The target is a CBM6 domain-containing protein.

Target sequence: MVTSYEAESAANGLDNIRIFTCSGCSGQQKVGNIGRGMGTLRFNGVTARTGGSATVTIAYVNGESPRVGQVSVNGGPAITLTFPGTGGWSSVGTMVVTVALRPGPNTLTMFNPYSAAPDFDKITVSVR

Starting nanobody sequence, numbered sequentially along the chain: EVQLVESGGGLVQAGGSLRLSCVASGITLSTTFMAWYRQPPGNERDWVATIYEDFTNYADSVKGRFTVSRDNAKNTLYLQMNSLEPEDTATYYCWDKFRGIWGQGTLVTVSS

Computed backbone of the complex, before any changes:
Amino acid sequence: MVTSYEAESAANGLDNIRIFTCSGCSGQQKVGNIGRGMGTLRFNGVTARTGGSATVTIAYVNGESPRVGQVSVNGGPAITLTFPGTGGWSSVGTMVVTVALRPGPNTLTMFNPYSAAPDFDKITVSVR
Amino acid sequence: EVQLVESGGGLVQAGGSLRLSCVASGITLSTTFMAWYRQPPGNERDWVATIYEDFTNYADSVKGRFTVSRDNAKNTLYLQMNSLEPEDTATYYCWDKFRGIWGQGTLVTVSS
């Protein structure tokens, strides 16, 4: 089962972020201003019927040198990811991470207390 | 069940101080990304401060005057507010950024 979740969806926790136009992004929008202990993006309602291991493909934008992003699943320990440059602020790259989901709705929070995280376009979640 | 309960609000004169508390249950504050927000009358909620592990950050408008801290033994988040100004008048909320849970809020009124 494969489900996509847009970063700028009103269903998400859009906390001290900004929505930017992005010609290369799904829906021509992305979520930015994440990091430095301020902006956070929480994907809500990430649903798994039985739970277990899930593959998350993160569509992101980073027009400069690599940025660090943290991911917390259901308020759990941070997963640290390094997001390489994508070649421009409208150029989408992908990052794949494996997470454990609980049955039913889950949250995935994109954050960085220390420095700037990348901008996010969407996530695509694949569960068996 | 997760609950956040704020207290410590009240009426204070400009230049004064207050300490707000946020008592948490159903979560462990020491491992949670927490924030303080405030909602001035007739306005939207504005970010005030964040705390995650040992790292804190503040909105420019409060930096140097407000301090966020946490007592892990009491599972309680604090906001120490010094040098209060009338523009600090708002309902103050604690916020669990990982779970999207707000407290009920506590009103702070700063008179000139």

Every structure and binding outcome here came from computation, not from experiment.

## Mutant 1: Y52F, N57G

In the binder's CDR2, Y52 lay against target F111 and P113, and N57 hydrogen-bonded to the backbone of target R36. With Y52F and N57G introduced, binding was predicted to weaken, so the starting design remained the running best. F52 kept both partners, but G57 made no lasting contact. Losing either the backbone bond or the tyrosine hydroxyl could have been responsible.

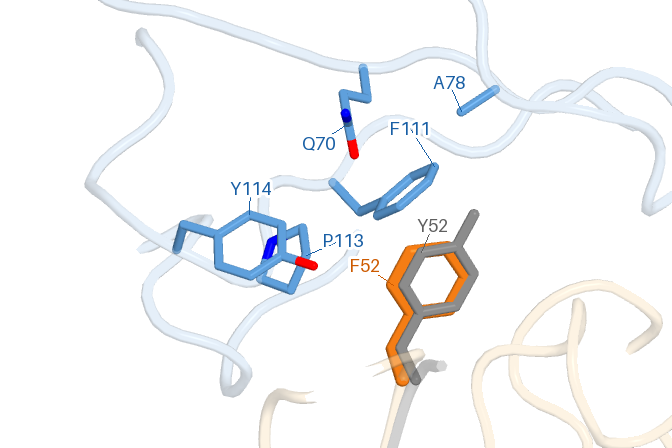
Y52F, with the old side chain gray, the new one orange, and target residues including F111 and P113 blue. In every panel, a dashed line is a polar contact in that particular model; only those that persist from model to model count as bonds in the text.

## Mutant 2: F55G, K97R, F98L

Binder F55 rested on target Y114. In CDR3, K97 formed a salt bridge with target D15 and hydrogen bonds with M38, T40 and R42, while binder F98 covered target S72, G75, T109 and F111. Together, F55G, K97R and F98L were flagged for a large predicted affinity loss. No reliable bound arrangement emerged, leaving the cause unresolved.

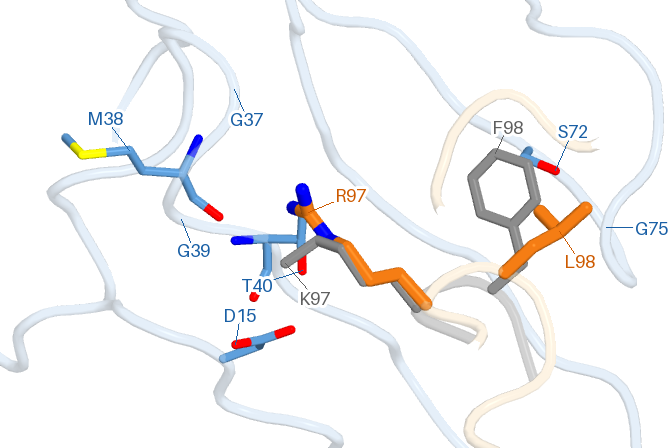
K97R and F98L laid onto the earlier design's pose, near target D15, T40, S72 and G75.

## Mutant 3: K97W

The binder was altered by K97W alone, replacing the lysine that reached target D15, M38 and T40. Its predicted grip was greatly loosened, and it could not be placed with confidence. A bulky, neutral indole probably suited this polar site poorly.

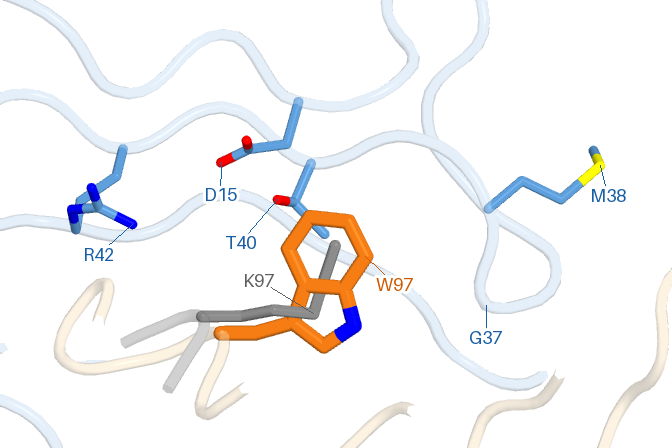
K97W beside target D15, M38, T40 and R42.

## Mutant 4: W95H, F98Y

Binder W95 hydrogen-bonded to target D15, and binder F98 lay across the strands carrying target S72 and F111. The predicted outcome of W95H with F98Y was a loss of binding. H95 only grazed D15, and binder K97 lost its backbone bond to target R42. Y98 kept most of the packing and bonded through its backbone to target T109. Histidine may have been too short, though its effect was not isolated.

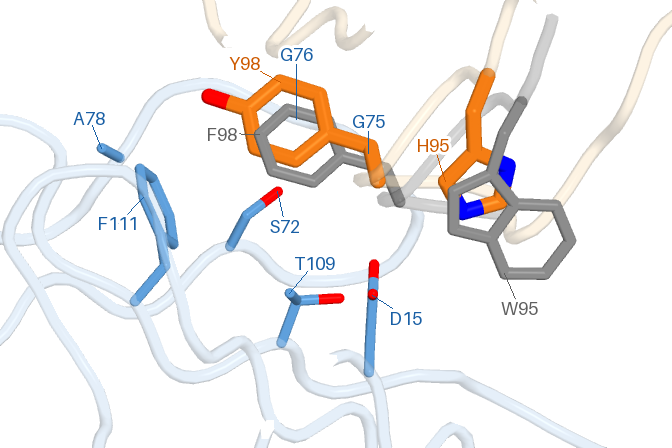
W95H and F98Y with target D15, S72, T109 and F111.

## Mutant 5: Y52D

Y52D put a carboxylate where the binder's ring had met target F111 and P113. The thing to know is that it greatly weakened the modelled interaction. No dependable complex was found, plausibly because burying a charge against nonpolar rings is costly.

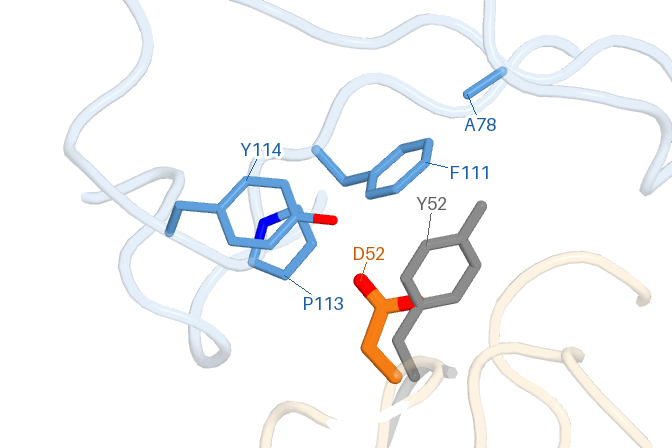
Y52D overlaid on the earlier design's pose, near target F111 and P113.

## Mutant 6: T31N, E53P, K97P

Binder T31 and E53 only brushed target G75 and Y114, respectively, whereas binder K97 held the polar network around target T40. When T31N, E53P and K97P were introduced, predicted binding fell sharply. The binder's position became uncertain. Proline at 97, lacking both charge and a backbone NH, was the likeliest culprit, though P53 could also have distorted CDR2.

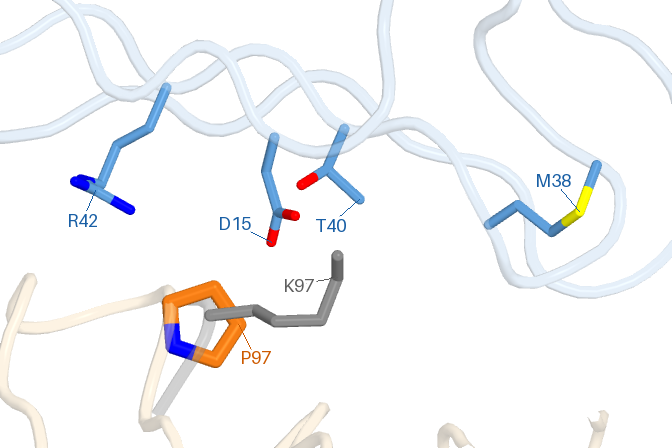
K97P laid onto the earlier design's pose, with target D15, M38, T40 and R42.

## Mutant 7: F55I, K97F, R99S

Binder F55 touched target Y114, binder K97 paired with target D15, and binder R99 skimmed target R42, N74 and G75. The flag on F55I, K97F and R99S was a steep drop in computed affinity. There was no trustworthy complex to inspect, but the result fitted the idea that an aromatic ring cannot replace a cationic donor at 97.

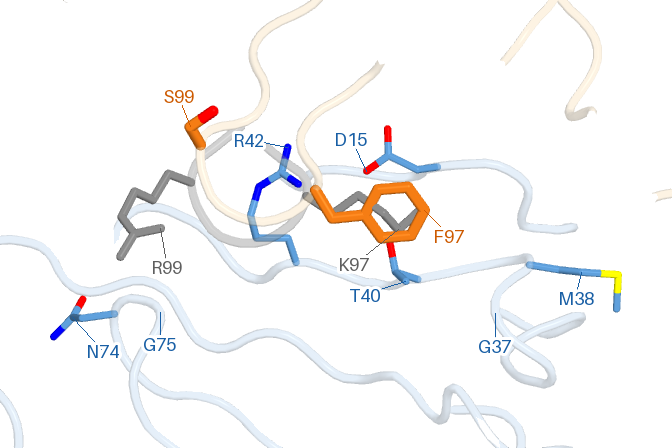
K97F and R99S near target D15, T40, R42 and N74.

## Mutant 8: Y52L

Y52L exchanged the binder's ring on target F111 and P113 for a branched aliphatic group. The modelled grip was thereby loosened. Leucine still reached both partners and cost less than aspartate had, suggesting that nonpolar bulk preserved the site while a broad ring filled it better.

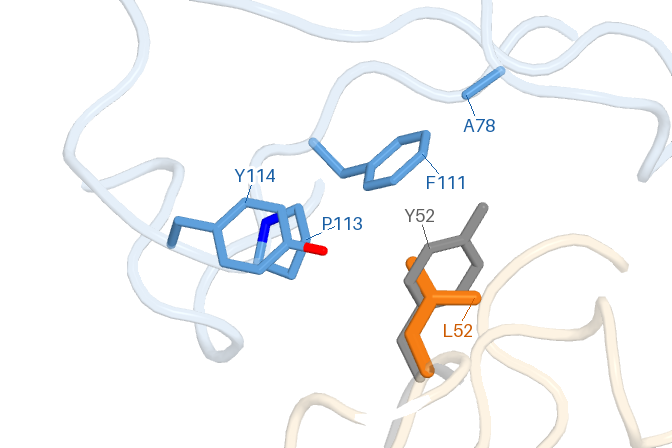
Y52L beside target F111, P113 and Y114.

## Mutant 9: F33P, F55L, R99N

In CDR1, F33 sat against target G37, T40 and F111. Binder F55 met target Y114, and binder R99 made only glancing contacts. The computed outcome of F33P, F55L and R99N was a large loss of binding, with no convincing placement. Proline may have both removed central packing and strained the backbone, but the other substitutions could have contributed.

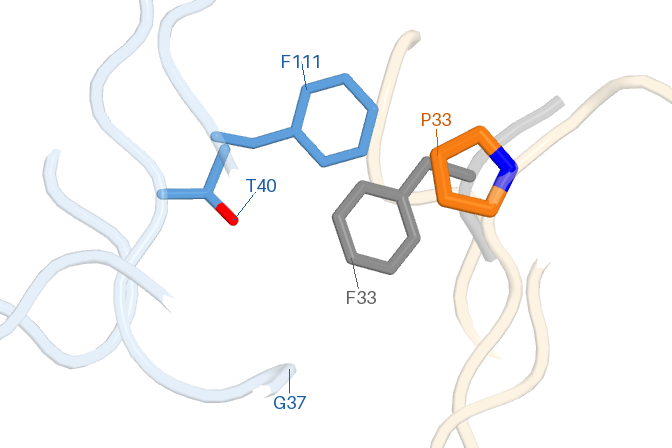
F33P with target G37, T40 and F111.

## Mutant 10: Y52P, R99H

Y52P and R99H replaced the binder's ring on target F111 and P113 and its loosely engaged arginine near target N74. The main point is that the pair severely weakened the predicted interaction. The bound geometry was unresolved, although earlier results made position 52 the stronger suspect.

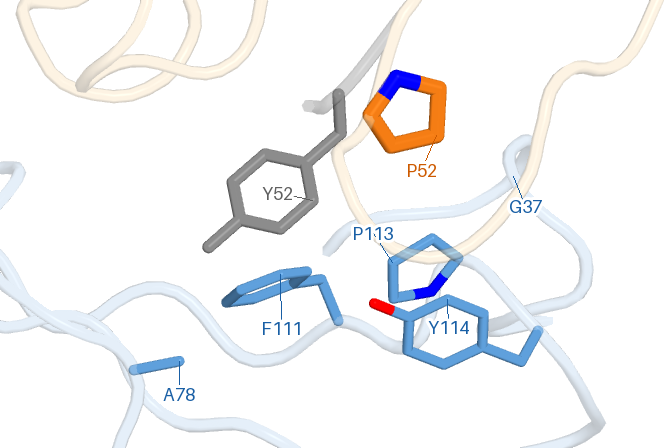
Y52P superimposed on the earlier design's pose, near target F111 and P113.

## Mutant 11: Y52Q

Y52Q offered target F111 and P113 a neutral amide in place of tyrosine. With this substitution in the binder, binding was expected to weaken greatly, and the starting design was still the running best. No clear binding mode emerged. Glutamine fared like aspartate, implying that a polar side chain without a ring was unsuitable even when uncharged.

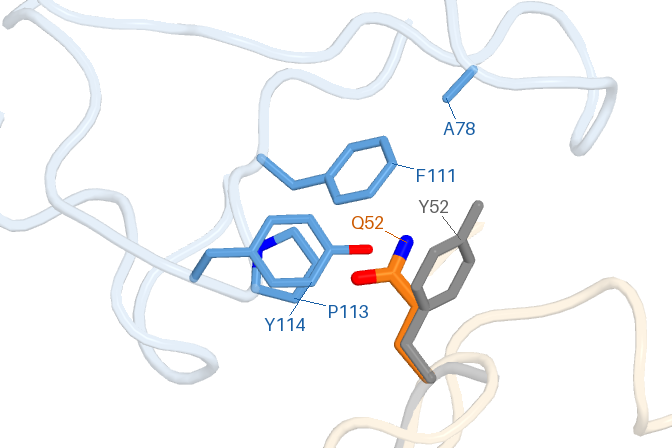
Y52Q laid onto the earlier design's pose, beside target F111 and P113.

## Mutant 12: E53K, K97R

Binder E53 scarcely reached target Y114, while binder K97 made the salt bridge to target D15. E53K with K97R was flagged for a predicted affinity gain and became the running best.

K53 had no persistent contact. R97 gave up the salt bridge but kept the bonds to target M38, T40 and R42 and added one to the G37 backbone. Target D15 gained packing from binder W95 and lost its bond to binder Y37. Arginine's several donors probably suited the loop's carbonyls, though the charge reversal at 53 may have helped. Mutant 2 also carried R97, so its loss more likely involved F55G or F98L.

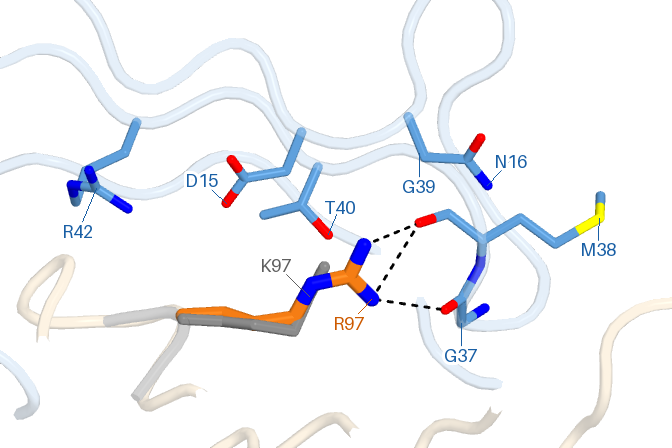
K97R with target D15, G37, M38, T40 and R42.

## Mutant 13: F55M

In the running best, F55 leaned on target P113 and Y114. The binder was altered by F55M, and its predicted grip tightened, so the substitution was carried forward. M55 kept both contacts, and binder N57 gained a hydrogen bond to the backbone of target P113. A less bulky side chain may have let CDR2 settle closer.

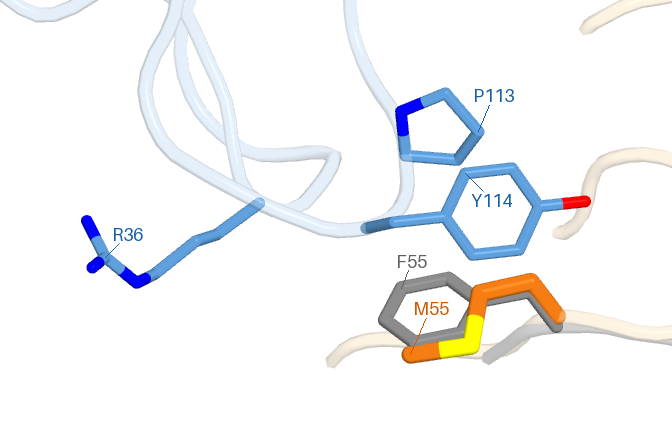
F55M beside target R36, P113 and Y114.

## Mutant 14: F33Y, R97K, F98T

Binder F33 touched target T40 and F111, binder R97 bonded to the backbone of target G37 and M38, and binder F98 covered target S72, G75, T109 and F111. The modelled outcome of F33Y, R97K and F98T was a large loss of binding.

Y33 bonded to the G37 backbone but left T40. K97 recovered the salt bridge to target D15 but lost the G37 and M38 bonds, and binder W95 lost its bond to D15. T98 no longer reached G75 or F111. The new polar contacts apparently could not repay these losses.

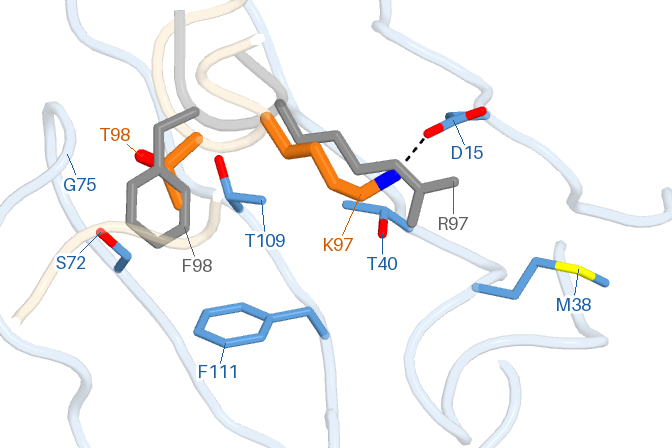
R97K and F98T with target D15, T40, S72 and T109.

## Mutant 15: Y52G, F98L

Y52G and F98L removed two binder rings that shared target F111, the first also touching P113 and the second S72, G75 and T109. What matters is that they greatly weakened the computed interaction. G52 made no stable contact, L98 lost G75, and binder N57 lost its bond to P113. Stripping the side chain from 52 probably explained much of this, though it was not tested alone.

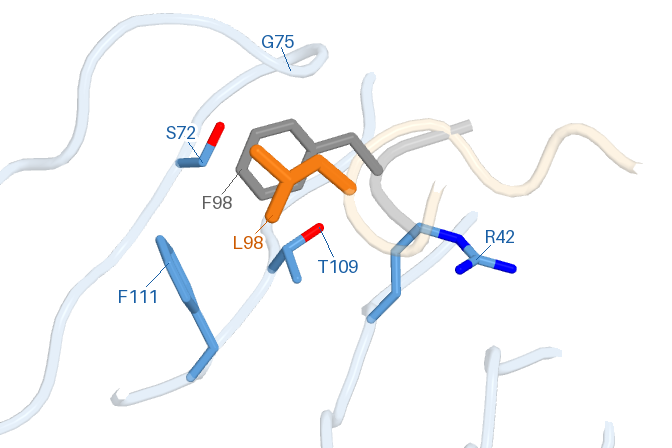
F98L near target S72, G75, T109 and F111.

## Mutant 16: T32S, M55V, W95Y

Binder T32 had no regular partner, binder M55 lay on target P113 and Y114, and binder W95 both touched and hydrogen-bonded to target D15. With T32S, M55V and W95Y introduced, binding was predicted to improve, giving a new running best.

V55 and Y95 preserved those contacts, and S32 stayed unengaged. Binder Y37 and R97 each gained a hydrogen bond to target N16. The smaller ring at 95 may have let these neighbours adjust, but no single substitution could be credited.

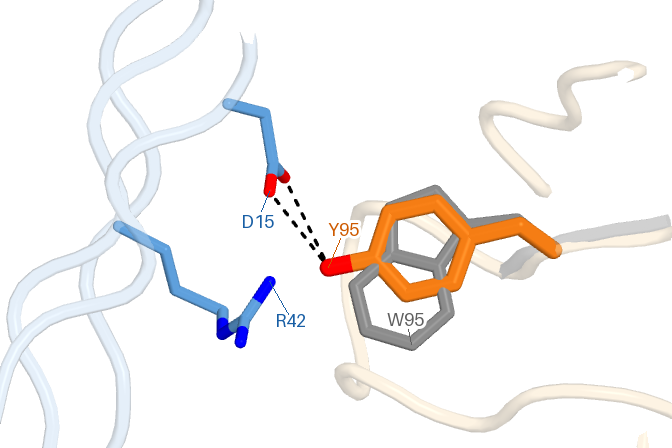
W95Y with target D15 and R42.

## Mutant 17: T50I, F98L

Binder T50 sat against target G37 and hydrogen-bonded to its backbone, while binder F98 occupied the patch around target F111. T50I with F98L drew a flag for a large predicted affinity loss and was not kept.

I50 still touched G37 but had no hydroxyl to bond with it, whereas L98 retained the ring's partners. The bonds from binder N57 to target P113 and from binder Y95 to target D15 disappeared, although binder R97 gained a salt bridge to D15. A buried, unsatisfied backbone group or leucine's poorer fit could have accounted for the loss.

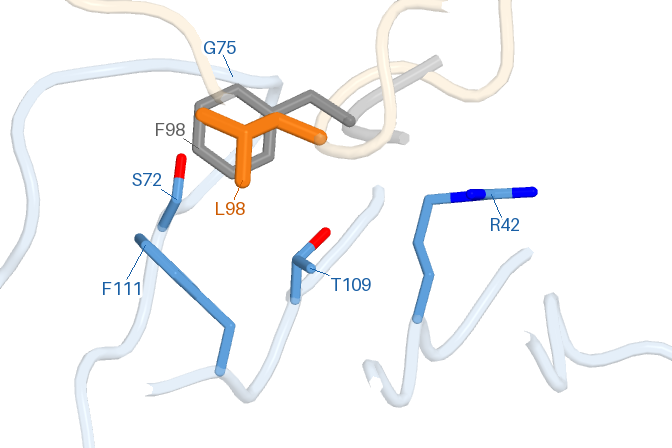
F98L beside target R42, S72, G75, T109 and F111.

## What the predictions favor

The best design overall was mutant 16, predicted to bind far better than the start. It carried T32S, E53K, F55V, W95Y and K97R.

Final sequence: EVQLVESGGGLVQAGGSLRLSCVASGITLSTSFMAWYRQPPGNERDWVATIYKDVTNYADSVKGRFTVSRDNAKNTLYLQMNSLEPEDTATYYCYDRFRGIWGQGTLVTVSS

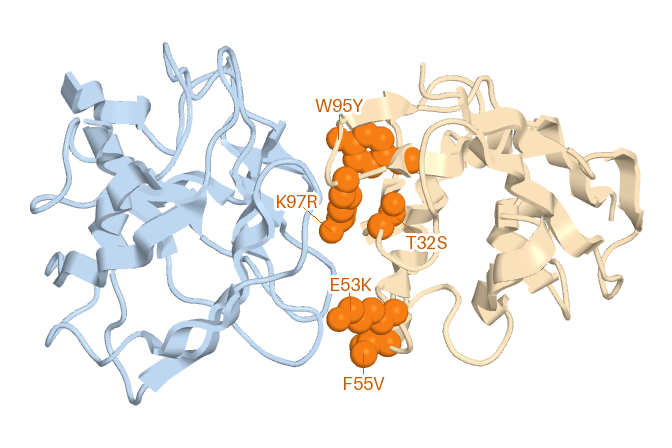
The final complex, with the target pale blue, the binder pale orange, and side chains that differ from the start as orange spheres.

The predictions favored aromatic rings at binder positions 33, 52 and 98, gathered around target F111. The evidence was firmest for Y52, since F33 and F98 were changed only alongside other residues. Against target P113 and Y114, binder position 55 did well with a smaller hydrophobic side chain, methionine or valine.

The polar side favored hydrogen-bond donors. Binder R97 engaged target N16, T40 and the G37 and M38 backbone, while binder Y95 met target D15. Binder T50 and N57 held the target's loop backbones, and framework Y37 and W47 supported target N16. A salt bridge to D15 was neither necessary nor sufficient.

On these predictions, the things to avoid are aromatics or proline at 97, polar or small replacements for Y52, and, less certainly, giving up the rings at 33 and 98 or the hydrogen bonds from 50, 57 and 95.